A phenylalanine on the last helix of the target, a bacterial cyclic nucleotide-binding domain-containing protein, offers its ring to both helices of a 65-residue minibinder. From there, the site runs along a neighboring helix to a short strand.

Target sequence: MVVEKIFDDFLTVREGLTEKEREFILHKLIDISVRKGELIIKEGDVGNSMYFIIDGKVKIFKKHLGKELELAVLEDGDFFGEMALLDEFPRSASVVALTDCRLHELSKGDFKELIEEYPHLGVKIVSSIANELSKRIRLANRRIEDLFFLTEGLIENEKFREFCNLMFK

Starting binder: MDDDNRRFVVNVFSFLVADLSEAHEEYLERSKASDSDEDEIDRFQSIFKELMQDMDDQLNRYRKR

In silico complex, binder last:
């Protein structure tokens, strides 16, 4: 029931699931429990799975030059790690549990099998992922615009240029 | 604009402020060790203080949007 509700929420963009499609995907999902503070994904690792959040909250973050950059907080009904199903690149960010979490895991191998055996289900899943990635790109574009606003005056600021000249001479 | 987006933007900007503050401290330490020109040190400190105020003002304008 909870798993079915989450798939209805995730996969309702265009079409609902048939009973066969639902049964197939439910048998492929692995139920995982993680504790608050547990690292679920480490940036740079080779990853082969995506995760659906059944209950709890996670933080997506990167480390750069010794600083932690929080990219998002995700909760019930969200998913993460999906890029590992789509490309061959290492994990682009780390994920840590902010609360005790219950997750469902879908492996890349099971995802590929799903596309081959149930192409219609595969299209529904890929369409859901694409829609979510589109939303995340729009958010990223807004962040770029806001950071440009905050730093535009700085780049052209004579005080900043003089500070840099003195610092690096 | 949601709270997560604003938190992200403020955090990135705060990292820039912290980096500039560290650079400022490193310059002052090098200047003390090398007997640098006192007028240049005073000018550097003045520029840094004005820069930090301008950045704080810009951040406050962003938060009000």
């Amino acid at each position: 029931m909870v798993v079915e509700k989450i798939f209805d929420d995730f996969l309702t963009v265009r079409e609902g699931l048939t009973e066969k499609e639902r049964e197939f995907i439910l048998h492929k999902l692995i139920d995982i429990s993680v504790r608050k503070g547990e690292l679920i994904i480490k940036e740079g690792d080779v990853g082969n799975s995506m995760y659906f959040i059944i209950d709890g909250k996670v933080k997506i973050f990167k480390k750069h030059l010794g600083k932690e950059l929080e990219l998002a907080v995700l909760e019930d009904g969200d998913f993460f790690g999906e890029m590992a199903l789509l490309d061959e690149f290492p994990r682009s960010a780390s994920v840590v549990a902010l609360t005790d979490c219950r997750l469902h895991e879908l492996s890349k191998g099971d995802f590929k099998e799903l596309i081959e055996e149930y192409p219609h289900l595969g299209v529904k899943i890929v369409s859901s992922i694409a829609n979510e990635l589109s939303k995340r790109i729009r958010l990223a574009n807004r962040r770029i615009e806001d950071l440009f606003f905050l730093t535009e005056g700085l780049i052209e600021n004579e005080k900043f240029r003089e500070f840099c000249n003195l610092m690096f001479k | 604009m949601d709270d997560d987006n604003r938190r992200f933007v403020v955090n990135v900007f705060s990292f820039l402020v912290a980096d500039l503050s560290e650079a400022h401290e490193e310059y002052l330490e090098r200047s003390k060790a090398s007997d640098s020109d006192e007028d240049e040190i005073d000018r550097f400190q003045s520029i840094f203080k004005e820069l930090m105020q301008d950045m704080d003002d810009q951040l406050n304008r962003y938060r009000k949007r």

All structures and effects on binding described here are predicted by a model, with none measured in a laboratory. Residues numbered up to 65 belong to the binder, and higher numbers, including that phenylalanine, Phe163, to the target. Each mutant is built on and compared with the reference, the best design so far.

The first mutant changes phenylalanine 8 to aspartate and phenylalanine 15 to tryptophan. On the binder's first helix, Phe8 rests against Leu69, Leu71 and Arg143, and Phe15 against Lys67, Glu68 and Leu69. Predicted binding is weaker, and no reliable pose emerges. A charge among leucines is probably costly, although the bulkier tryptophan may contribute.

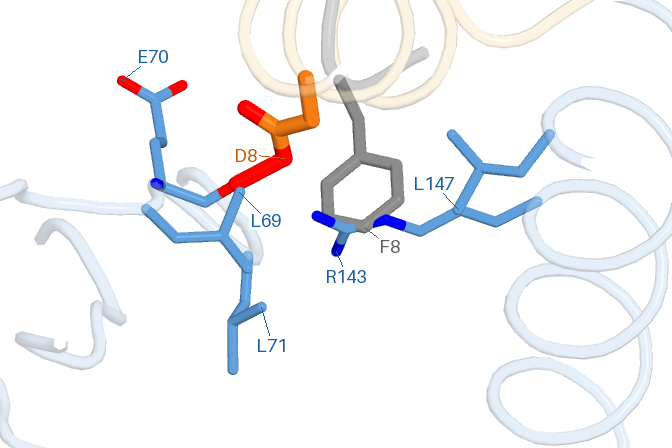
Phenylalanine 8 to aspartate near Leu69, Leu71 and Arg143, with the old side chain gray, the new one orange and target residues blue. These views use one predicted model apiece and draw its polar contacts as dashes; the text follows the consensus of the predictions, so the two can differ.

On the second helix, leucine 51 to glutamine is paired with tyrosine 62 to asparagine. Leu51 touches Phe160 and Phe163, while Tyr62 hydrogen-bonds to Asp146 and lies against Phe149 and Leu150. The calculation disfavors this mutant and cannot place it with confidence. Polar amides may cover these hydrophobic patches poorly.

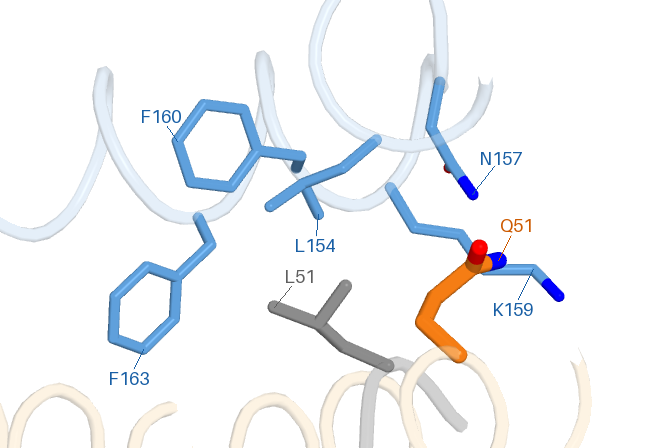
Leucine 51 to glutamine, laid onto the reference's pose, near target Phe160 and Phe163.

Next come valine 12 to methionine and phenylalanine 15 to glutamine. Val12 contacts Leu69 and Leu147, and Phe15 lies along the strand. Predicted affinity is essentially unchanged, so the reference stays. Met12 keeps only Leu69, Gln15 keeps only Lys67, and Arg7 loses its salt bridge to Glu70, suggesting that this edge tolerates looser contact.

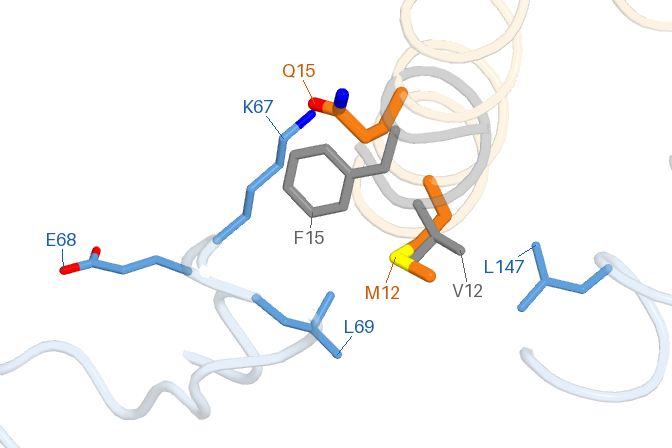
Valine 12 to methionine and phenylalanine 15 to glutamine, with target Lys67, Leu69 and Leu147.

Phenylalanine 13 to methionine and alanine 23 to serine alter a ring lying on Leu150 and a methyl group against Phe163 and Met167. The pair is predicted to bind worse. With its placement uncertain, one can only guess at the cause, perhaps a serine hydroxyl in nonpolar surroundings.

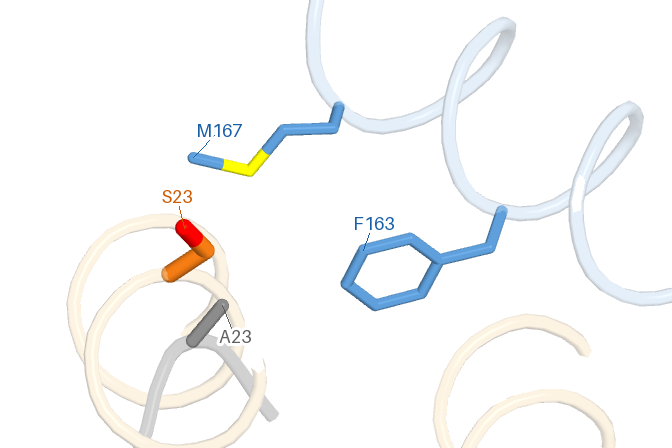
Alanine 23 to serine beside target Phe163 and Met167.

Another mutant combines phenylalanine 13 to histidine, again at Leu150, with leucine 16 to isoleucine, where the leucine grazes Thr151 and Leu154. It comes out ahead in the prediction and becomes the reference. His13 still meets Leu150 and Ile16 skims Leu154, which explains little. Farther away, Asp4 gains contact with Ala72 and a hydrogen bond to the Val73 backbone, so the helix may settle differently.

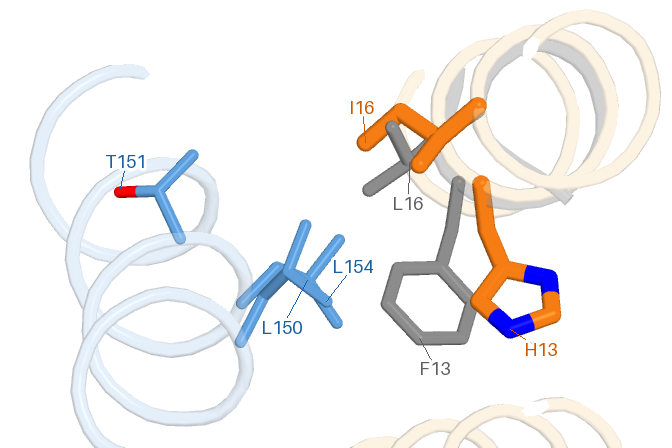
Phenylalanine 13 to histidine and leucine 16 to isoleucine, with target Leu150, Thr151 and Leu154.

Asparagine 5 to alanine replaces an amide that hydrogen-bonds to Arg143 and Asp146. Predicted affinity decreases, and the model finds no convincing arrangement. Those bonds, which a methyl group cannot make, probably help anchor the start of the helix.

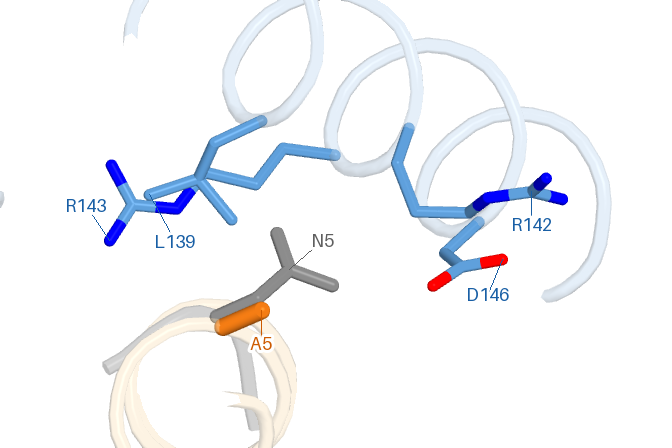
Asparagine 5 to alanine near target Arg143 and Asp146.

One turn along, valine 9 to isoleucine enlarges a side chain that now only brushes Asp146 and Leu150. This mutant is predicted to bind better and is kept. Ile9 sits against Asp146 and Leu147, its extra carbon apparently filling a gap. Asn5 meanwhile trades its hydrogen bond with Asp146 for one with the Leu139 backbone.

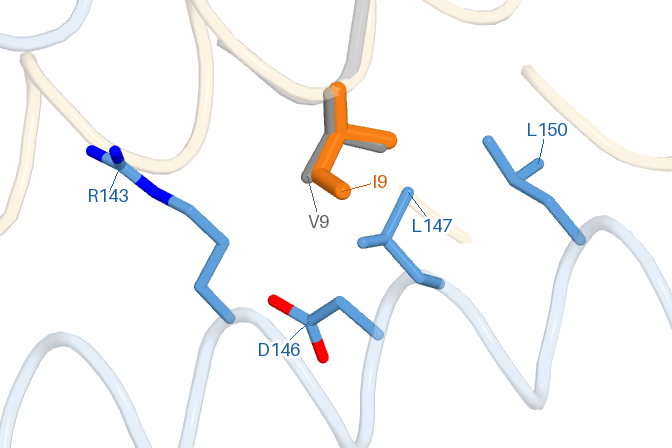
Valine 9 to isoleucine, with target Asp146, Leu147 and Leu150.

Isoleucine 47 to valine shortens a second-helix residue touching Lys159, Glu162 and Phe163. The prediction is about level, and the mutation is set aside. Valine reaches the same partners, so the extra carbon seems dispensable.

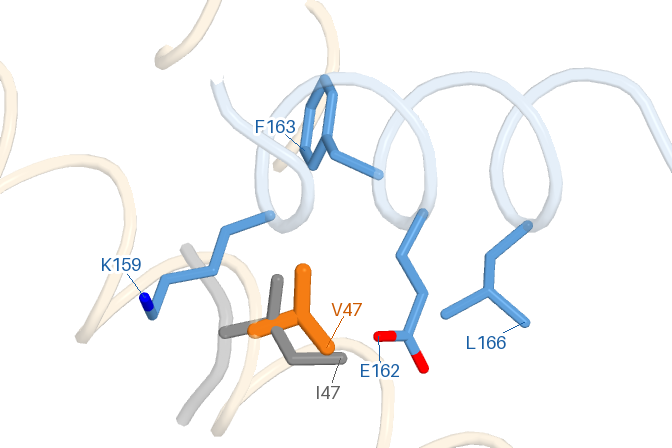
Isoleucine 47 to valine beside target Lys159, Glu162 and Phe163.

Tyrosine 27 to histidine comes with arginine 43 to tyrosine. Tyr27 leans on Leu166 and Met167, and Arg43 forms a salt bridge with Glu162. The calculation favors the pair, and both are carried forward. His27 keeps Met167 and hydrogen-bonds to the Leu166 backbone, while Tyr43 hydrogen-bonds to Glu162 and lays its ring against Glu162 and Leu166. Either could help by combining polar contact with packing.

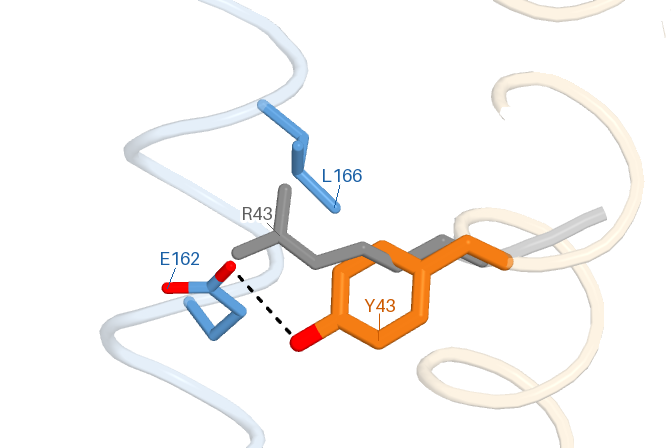
Arginine 43 to tyrosine, with target Glu162 and Leu166.

Alanine 23 to leucine is then tried with isoleucine 47 to valine. In this reference, Ala23 touches Met167, and Ile47 touches Glu162 and Phe163. Predicted binding hardly moves, and neither is kept. Val47 adds Leu166, but Leu23 finds no new partner, so its bulk appears to go unused.

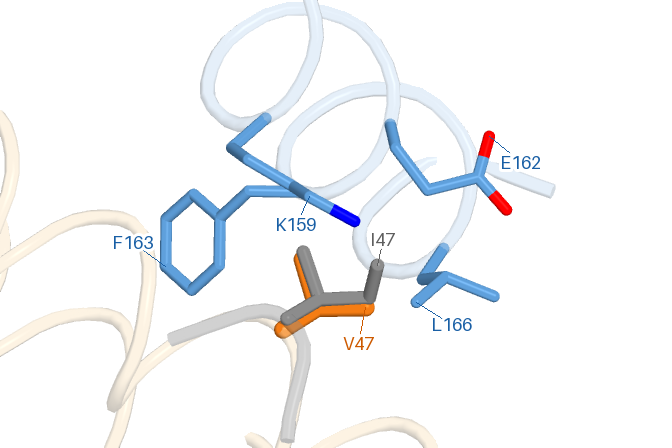
Isoleucine 47 to valine near target Glu162, Phe163 and Leu166.

Isoleucine 47 to valine, at the same patch, next accompanies glutamine 58 to leucine. Gln58 touches Leu150 and hydrogen-bonds to its backbone. Predicted affinity increases, making this the reference. Val47 again adds Leu166, and Leu58 nestles against Phe149, Leu150 and Gly153. Since valine alone made little difference earlier, the likelier cause is leucine covering the nonpolar surface beside the glycine.

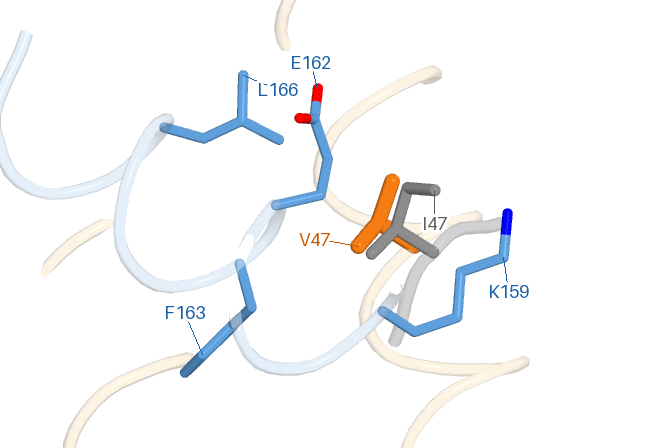
Isoleucine 47 to valine, with target Lys159, Glu162, Phe163 and Leu166.

Tyrosine 62 to phenylalanine removes the hydroxyl from a residue that hydrogen-bonds to Asp146 and rests on Asp146 and Phe149. Predicted binding is much weaker. The ring keeps both neighbors and adds Leu150, and Arg65 gains a salt bridge to Asp146, but the hydrogen bond is gone. Asn5 also loses Arg143 and Ile9 loses Leu147, suggesting that the hydroxyl helps position both helices.

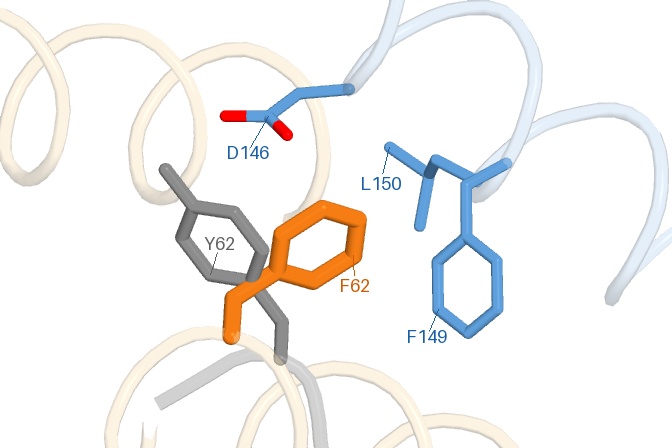
Tyrosine 62 to phenylalanine beside target Asp146, Phe149 and Leu150.

Asparagine 11 to glutamine and lysine 64 to alanine change, respectively, a residue just reaching Glu70 and one without a lasting target contact. The calculation shows no clear preference, and the reference stands. Gln11 meets Leu69 and Glu70 and hydrogen-bonds to the Glu70 backbone, a gain perhaps offset by the cost of ordering a longer side chain.

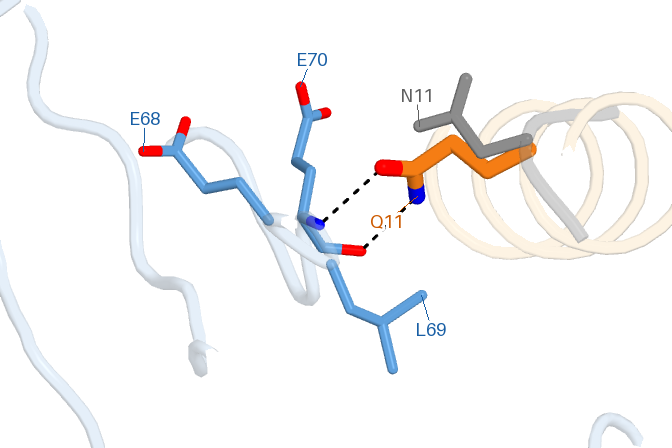
Asparagine 11 to glutamine along target Glu68, Leu69 and Glu70.

Serine 36 to alanine falls in the binder's connecting loop, where the serine has no regular target partner. Predicted affinity stays about the same, and serine is retained. Alanine also stays clear of the target, presumably why it matters little.

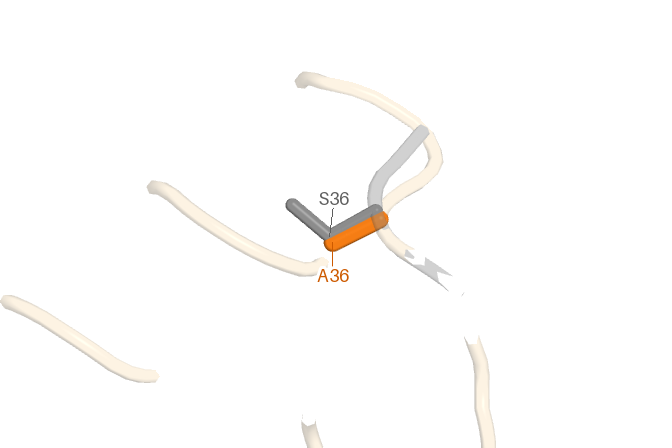
Serine 36 to alanine, with no target residue near enough to draw.

Aspartate 54 to asparagine is combined with tyrosine 62 to phenylalanine. Asp54 hydrogen-bonds to Asn157, and Tyr62 to Asp146. The mutant comes out far behind in the prediction. Asn54 preserves its bond, whereas Phe62 cannot, and Asn5 again loses Arg143. Given the single mutant, the missing hydroxyl is probably explanation enough.

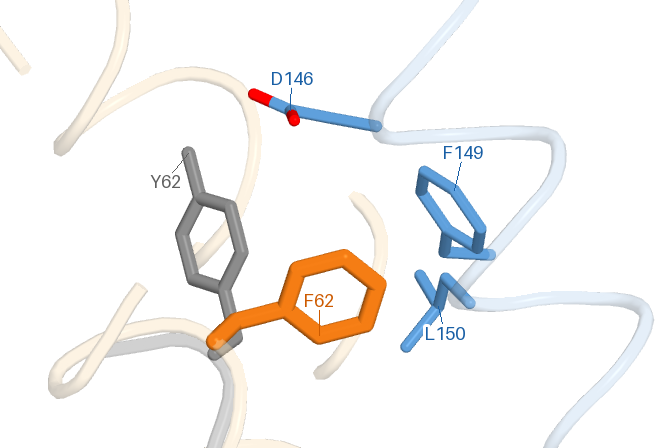
Tyrosine 62 to phenylalanine, with target Asp146, Phe149 and Leu150.

Phenylalanine 48 to methionine joins leucine 58 to phenylalanine. Phe48 contacts Phe163, and Leu58 covers Phe149, Leu150 and Gly153. This pair is predicted to bind far worse. Met48 still reaches Phe163, but Phe58 misses Gly153, His13 loses Leu150 and Tyr62 loses Phe149. A ring at position 58 may crowd its neighbors, though losing the ring at 48 could also matter.

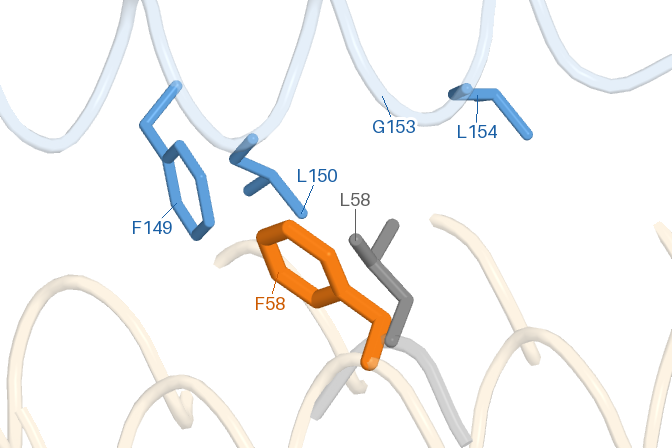
Leucine 58 to phenylalanine near target Phe149, Leu150 and Gly153.

The best design overall thus carries Ile9, His13, Ile16, His27, Tyr43, Val47 and Leu58. It is predicted to bind far better than the starting binder, with a confidently modelled interface.

Final binder: MDDDNRRFIVNVHSFIVADLSEAHEEHLERSKASDSDEDEIDYFQSVFKELMQDMDDLLNRYRKR

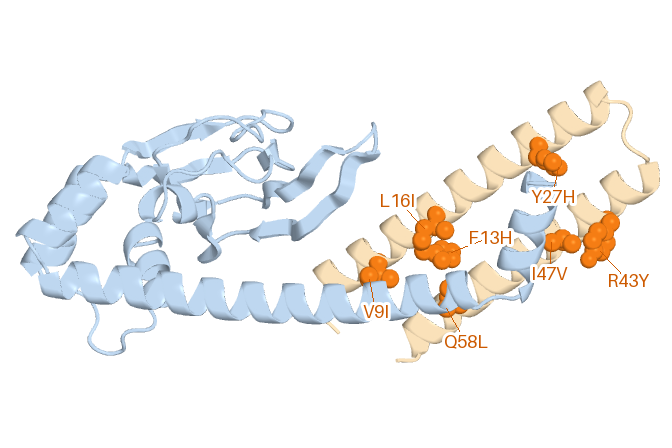
The final complex, with the target pale blue, the binder pale orange and side chains that differ from the start as orange spheres.

The predictions favor a hydrophobic binder face with well-placed hydrogen bonds around target Arg143 and Asp146. Single mutations give the firmest evidence: tyrosine at binder position 62, asparagine at 5 and isoleucine at 9. Paired mutations, less conclusively, support leucine at 58 over Gly153, phenylalanine at 8 against the strand's leucines, His13 with Ile16 near Leu150, and His27 with Tyr43 on the target's last helix. Phe163 stays enclosed by nonpolar residues, including Leu20, Phe44, Phe48 and Leu51, with either valine or isoleucine at 47.

The calculation most clearly disfavors removing the Tyr62 hydroxyl, and also the Asn5 amide. Polar replacements at 8, 23 or 51 and a ring at 58 appear only in disfavored pairs and deserve caution, while the changes at 11, 12, 36 and 64 bring little predicted gain or loss.